User: The target is a chemoreceptor zinc-binding domain-containing protein from Neisseriaceae.

Target sequence: MDLKLWIEQYNAGKDVPLNLTTAQQDLHGLYLLEAIAAHEAWIEKLESTLRGKNPEEYDPAVVGVDHLCKLGKWLYGDGLFLDKYPEYEVVKNAHARFHQCAGDILQNHRKGYLMEAISALRHELIDLSKEVKVALVSLLDKVQTN

Starting minibinder: SREAQRVFAAVEAIGAAFLFGDISAGEALRRLDRVPRNPGLAELRAALNRYLYVANLPEDSPERVRGVDIARLKAVELFRENYDRLQREARQ

Predicted starting complex, target first:
């Protein structure tokens, strides 16, 4: 799959599937599609919480940090092997902003600022999820073509 | 008061449904018509009407292309402002 073409089409707003085999998605011990899916799943979890359909209580302080999820553990562990690529820092920054936004959404919800939380979920968090996805694919592309 | 709490609860439910994309501007307007009269909601109703009008223009219309996102964002802003105002009033 041409990852540069995929990124171009995805940034243009096209609904383009990211078709990678298990071997193609392996980014130095991180399975890229699994990492992307986990962060997309947070959007659904938070939506369910804001709709009052999720009894699980998520701690804003835990959700808001970037080192506890699988991608975060990789970034601060095995992923450090890739810190020579500028794209690694792009992943790390986008991922940290995603977690901070998710934590802020939960905090606003707890404070009773429902409209603020929904707006951030529907706009900022979705955009950050896309940024993490593009950053991960960009890093994969650089690693595979060097 | 009881009326203030009913208005707040209604605006919360309608606003959440609209912001989630569960209901159209037209449905939001129909639901707001059933809310006890509140002068603070007049601008919100006007913004929803404006958005409904622009959204129903032909897809390639210059007015729609330039204006539909702006009109939607204005309606969202007014939902947030009225929600915040009514929530503060309900807490007093």

Model: All structures and outcomes here are predicted, and none comes from a measurement.

User: What does V11Y do in the binder's first helix?

Model: Val11 has no steady contact with the target. With tyrosine, computed binding goes up, making this the best design so far. Tyr11 rests against the target's Met115, so the larger side chain probably reaches a hydrophobic surface that valine cannot.

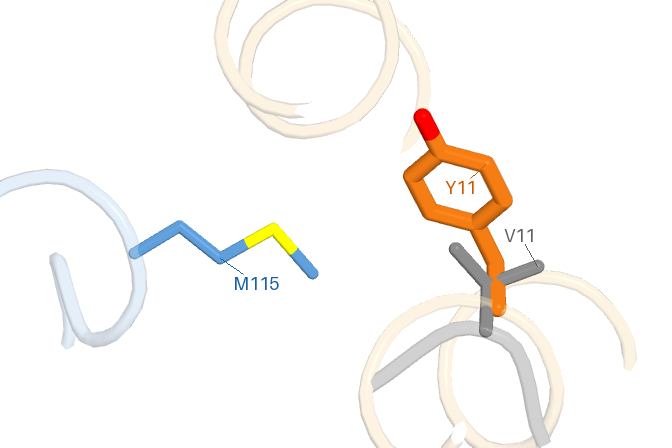
V11Y beside the target's Met115, with the old side chain gray, the new one orange and target residues blue. Here and below, any dashes link polar atoms that lie close in one sampled model; the text goes by what most predictions agree on, which may be fewer bonds.

User: Keeping Tyr11, what about F20Y in the same helix?

Model: Phe20 nestles among the target's Glu47, Leu50, Arg51 and Ile118, and its backbone hydrogen-bonds to Arg122. Computed binding goes down sharply, so phenylalanine stays. The variant has no reliable placement on the target. Tyrosine adds only a hydroxyl, which suggests that the site lacks room for it or a partner to replace the water it would lose.

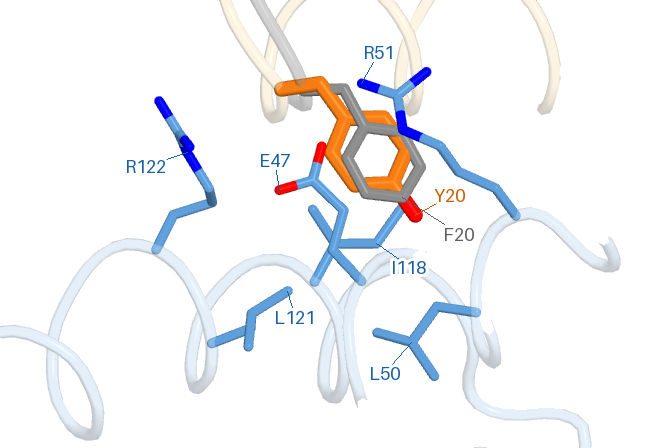
F20Y among the target's Glu47, Leu50, Arg51, Ile118, Leu121 and Arg122.

User: And E12D, also in the first helix?

Model: Glu12 lies against the target's Leu114. The substitution sends computed binding far down and is dropped. No dependable complex emerges to show why. Aspartate keeps the charge but is shorter and less favorable in a helix, and either difference might matter.

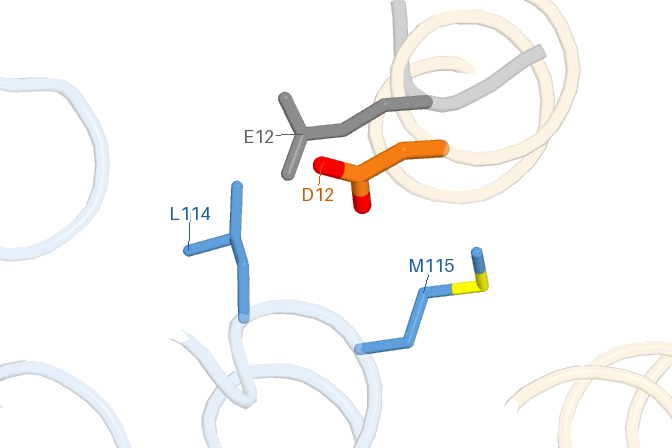
E12D near the target's Leu114 and Met115.

User: What happens with Y83F in the fourth helix?

Model: Tyr83 hydrogen-bonds to the target's backbone at Gly112 and Leu114, and presses against Tyr113, Leu114 and Met115. Computed binding is essentially unchanged, and the best design so far retains tyrosine. Phe83 touches only Met115, while the binder's Tyr11 loses its contact with that residue. The hydrogen bonds apparently bring little net benefit, perhaps because water can satisfy the same groups.

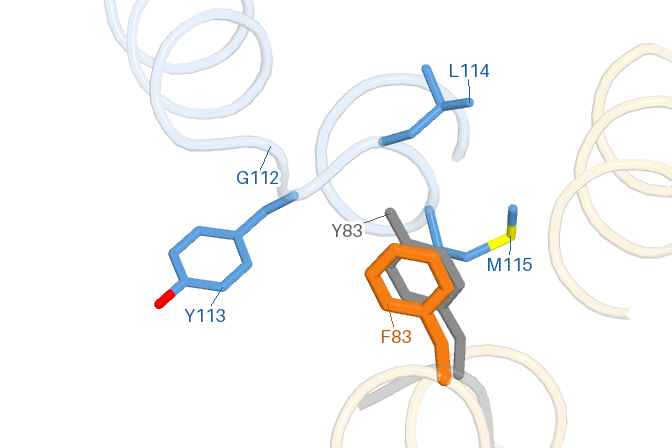
Y83F with the target's Gly112, Tyr113, Leu114 and Met115.

User: How does G21A fare, in the loop after the first helix?

Model: Gly21 only grazes the target's Arg122. With alanine, computed binding goes down steeply, so glycine remains. The binder's position becomes uncertain. The loop may need a backbone shape that glycine adopts easily, or the added methyl may crowd Arg122.

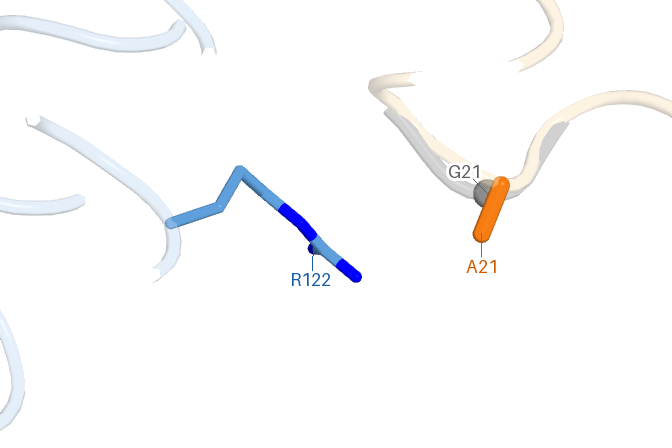
G21A next to the target's Arg122.

User: What about D22Y in that loop?

Model: Asp22 forms a salt bridge with the target's Arg51. This design's computed binding goes down a long way, and it is set aside. There is no trustworthy arrangement in which to inspect Tyr22, but a neutral ring cannot make the salt bridge, a likely cause of the loss.

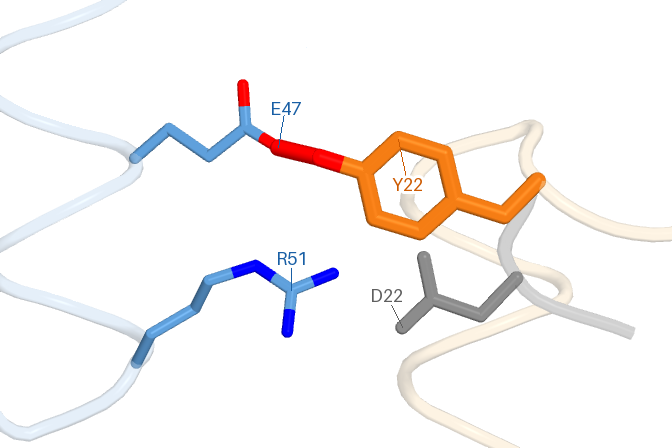
D22Y near the target's Glu47 and Arg51.

User: What does R80K do in the fourth helix?

Model: Arg80 leans on the target's Met115 and forms a salt bridge with Glu116. Lysine takes computed binding up and joins Tyr11 in the best design so far. Lys80 preserves the bridge and lies along Met115, Glu116 and Ser119. Its slimmer tip may fit this target helix more closely while supplying the same charge.

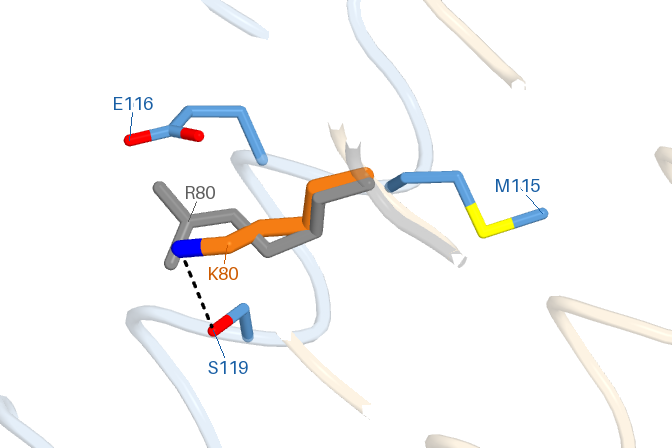
R80K with the target's Met115, Glu116 and Ser119.

User: On that background, what about D22L?

Model: The binder's Asp22 pairs with the target's Arg51. Computed binding goes down heavily with leucine, so aspartate is retained. The prediction settles on no convincing complex. Both an aromatic and an aliphatic replacement fare badly, which points to a need for the negative charge, although aspartate could also help shape the loop.

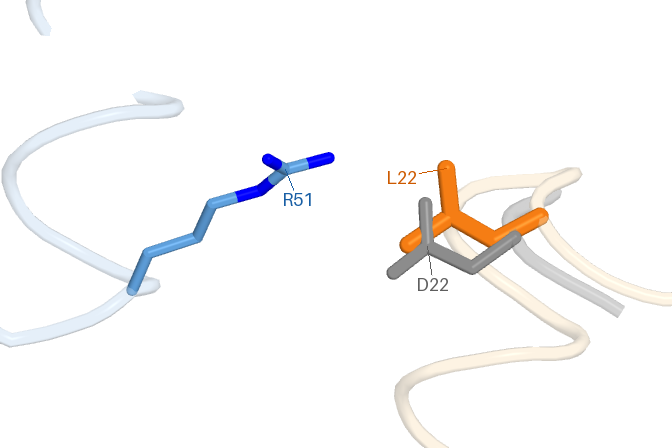
D22L beside the target's Arg51.

User: What if E12I, F20D and Y83Q are made together?

Model: Glu12 touches the target's Leu114, Phe20 occupies the patch around Leu50 and Ile118, and Tyr83 meets the stretch from Gly112 to Met115. Computed binding goes far down, and none of these substitutions is carried forward. The new contacts cannot be assigned reliably. Putting aspartate into a hydrophobic site near the target's Glu47 is a plausible cause, but this design cannot separate the three effects.

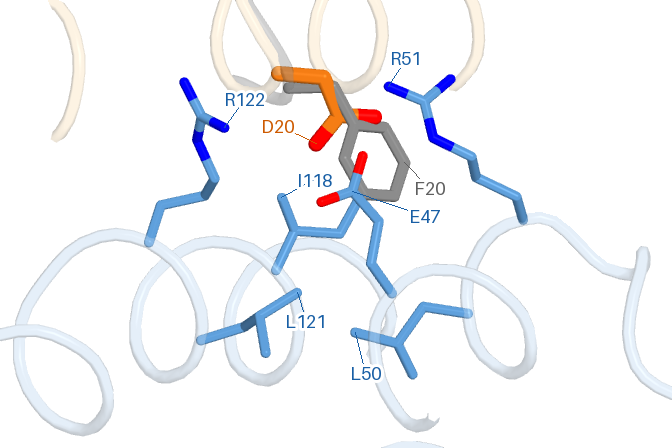
F20D laid onto the earlier design's pose, with the target's Glu47, Leu50, Arg51, Ile118, Leu121 and Arg122.

User: And F20L alone?

Model: The Phe20 ring sits against the target's Glu47, Leu50, Arg51 and Ile118. Leucine drives computed binding sharply down, so Phe20 stays. This variant also lacks a credible placement. Taken with the tyrosine result, it suggests that neither hydrophobicity nor aromaticity is enough, and that the site prefers the size and shape of a plain, flat phenyl ring.

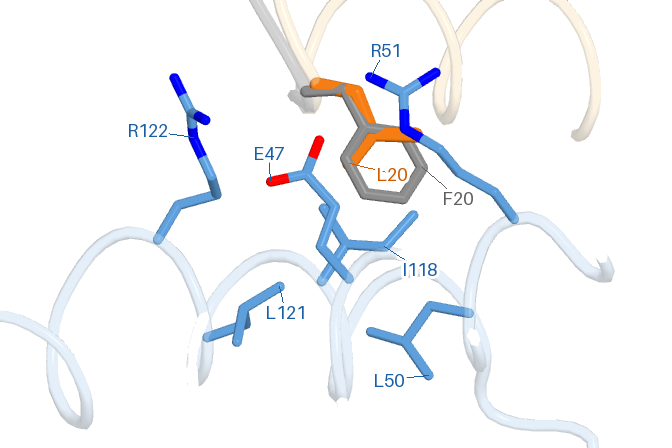
F20L among the target's Glu47, Leu50, Arg51, Ile118, Leu121 and Arg122.

User: What follows from V76H in the fourth helix?

Model: Val76 brushes the target's Ser119 and His123. Computed binding goes down, and valine is kept. His76 does settle against His123, and the binder's Arg72 gains a hydrogen bond to that same residue. These added contacts do not explain the decline, though partly burying a bulkier, more polar side chain may carry a cost.

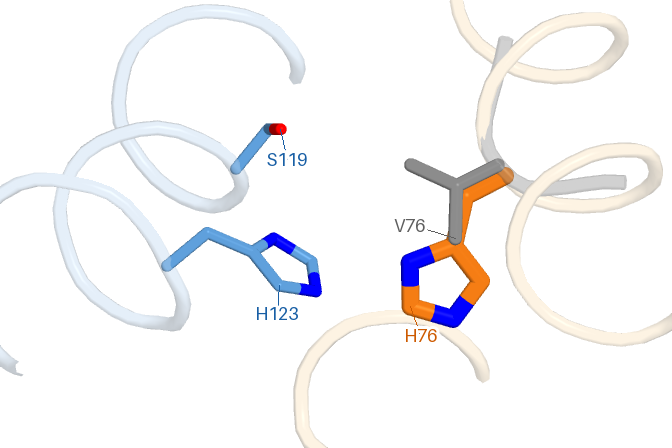
V76H near the target's Ser119 and His123.

User: How about Y83H?

Model: Tyr83 hydrogen-bonds to the backbone of the target's Gly112 and Leu114, and contacts Tyr113, Leu114 and Met115. With histidine, computed binding goes up, so the best design so far now carries Tyr11, Lys80 and His83. The new ring touches only Met115, as phenylalanine does without any gain, so contacts alone do not account for the result. A smaller, more polar ring may simply suit this spot.

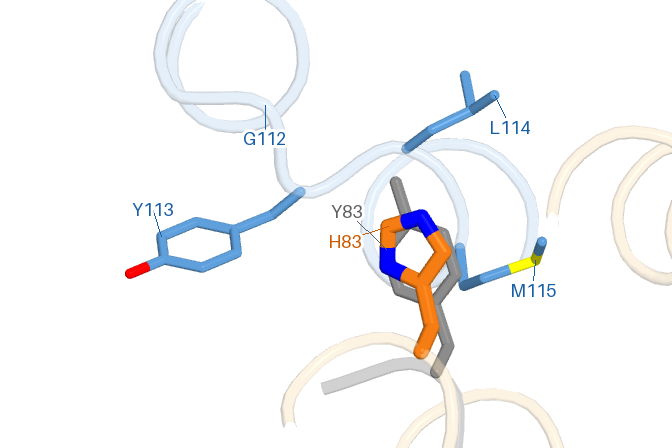
Y83H with the target's Gly112, Tyr113, Leu114 and Met115.

User: What does G15K do in the first helix?

Model: Gly15 makes glancing contact with the target's Met115. Computed binding goes down by a large margin, and glycine stays. Lys15 meets the target's Leu114, and the whole binder shifts. Its Leu19 trades Ile118 for Leu114, its Lys80 trades Met115 for Tyr113, its Val76 gains Met115, and its Glu12 loses Leu114. Having no side chain at position 15 probably lets the helix approach closely, whereas lysine forces a poorer fit.

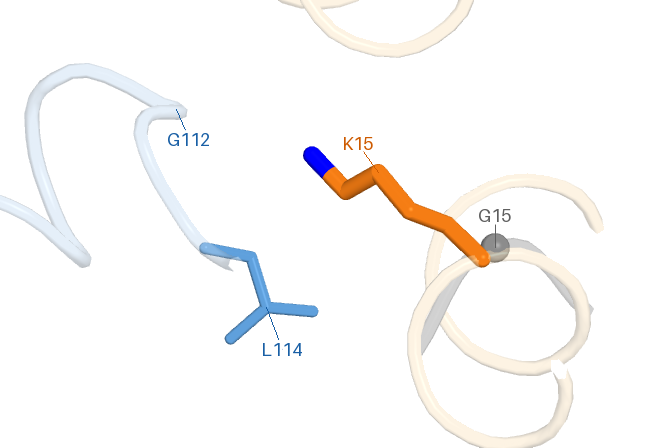
G15K with the old binder laid onto the new pose, near the target's Gly112 and Leu114.

User: And N38D?

Model: Asn38 sits in a binder loop without any persistent target contact. Computed binding holds about level, and the substitution is not adopted. Asp38 makes no lasting contact either, so the added charge is probably too far from the target to matter.

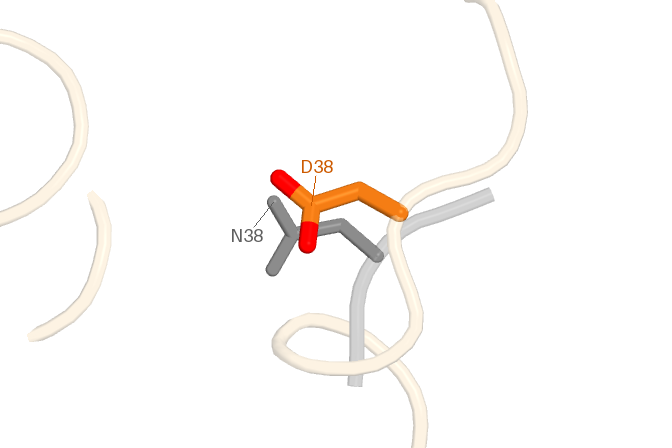
N38D, with no target residue close enough to be drawn.

User: What about combining Y11L, R37Y and A75L?

Model: By now Tyr11 only skims the target's Met115, while Arg37 in a loop and Ala75 in the fourth helix have no steady target contact. Together the substitutions bring computed binding up, and all three enter the best design so far.

None of the new side chains consistently touches the target. Elsewhere, the binder's Leu19 gains a backbone hydrogen bond to Arg122, and its Arg72 gains hydrogen bonds to Ser119 and His123. Its Glu12 leaves Leu114, and its Lys80 leaves Met115 and Ser119. The benefit may come indirectly from how the binder's helices settle, and no single substitution can be credited.

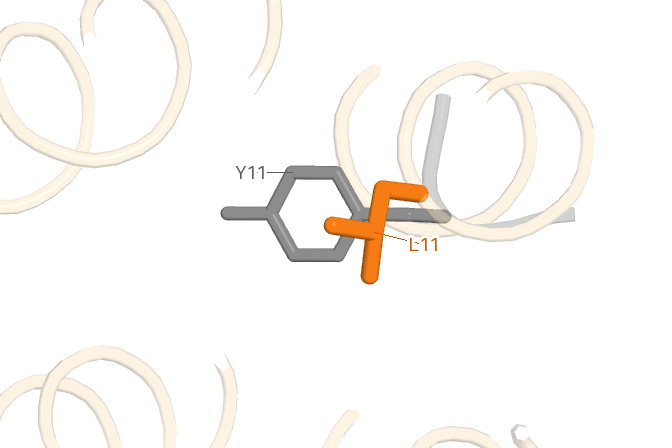
Y11L, with no target residue near enough to be drawn.

User: From there, what does R72L do in the fourth helix?

Model: Arg72 hydrogen-bonds to the target's Ser119 and His123 and also rests against the histidine. Computed binding goes down steeply, so arginine remains. Leu72 scarcely reaches His123, although the binder's Glu12 regains Leu114. Leucine's side chain is shorter and cannot donate hydrogen bonds, which likely leaves this polar patch without a suitable partner.

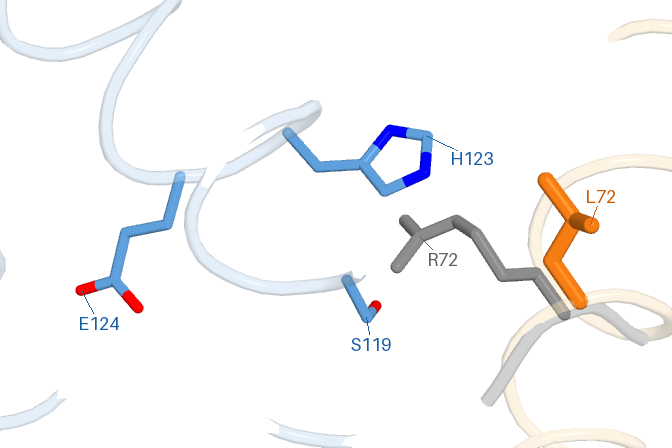
R72L near the target's Ser119, His123 and Glu124.

User: What happens with H83D?

Model: His83 now lies against the target's loop residues Gly112 and Tyr113. With aspartate, computed binding goes down, and histidine is kept. Asp83 has only faint contact with Met115. The binder's neighboring Asp84 loses its hydrogen bond and packing with Tyr113, while its Glu12 picks up Leu114 and Met115. Since tyrosine, phenylalanine and histidine are all accommodated here, a ring probably helps, and adjacent negative charges may also be unfavorable.

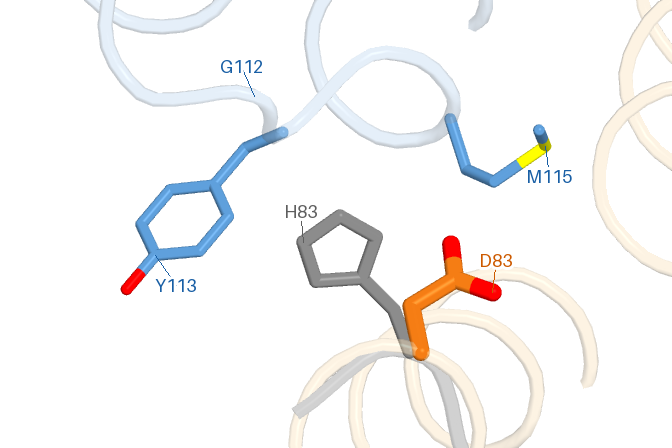
H83D with the target's Gly112, Tyr113 and Met115.

User: Which design is best overall?

Model: It carries V11L, R37Y, A75L, R80K and Y83H relative to the start. Its computed binding is far above that of the starting design, and its interface is predicted with confidence.

Final sequence: SREAQRVFAALEAIGAAFLFGDISAGEALRRLDRVPYNPGLAELRAALNRYLYVANLPEDSPERVRGVDIARLKLVELFKENHDRLQREARQ

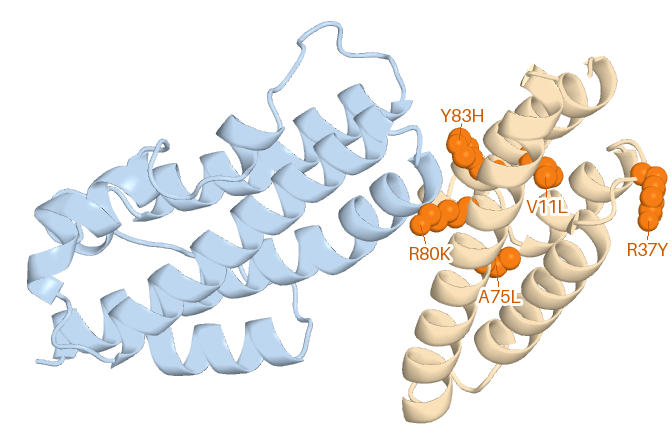
The final complex, with the target pale blue, the binder pale orange and side chains that differ from the start shown as orange spheres.

User: What does this target want from a binder?

Model: The predictions favor a closely fitted hydrophobic center. The binder's Phe20 sits among the target's Glu47, Leu50, Arg51 and Ile118, its Leu19 covers Met115 and Ile118, and both hydrogen-bond through their backbones to Arg122. Binder residues Val76 and Phe79 add packing against Met115.

Around that center, they favor complementary polar groups: aspartate at 22 for the target's Arg51, lysine at 80 for Glu116, and arginine at 72 for Ser119 and His123. A ring at 83, preferably histidine, meets the target's Gly112 and Tyr113, with the binder's Asp84 also engaging Tyr113.

For computed binding, it is best to keep glycine at binder positions 15 and 21, where space or backbone shape seems restrictive. The changes to avoid are replacing Phe20 even with similar residues, making 22 or 72 hydrophobic, shortening Glu12 to aspartate, and placing histidine at 76 or aspartate at 83.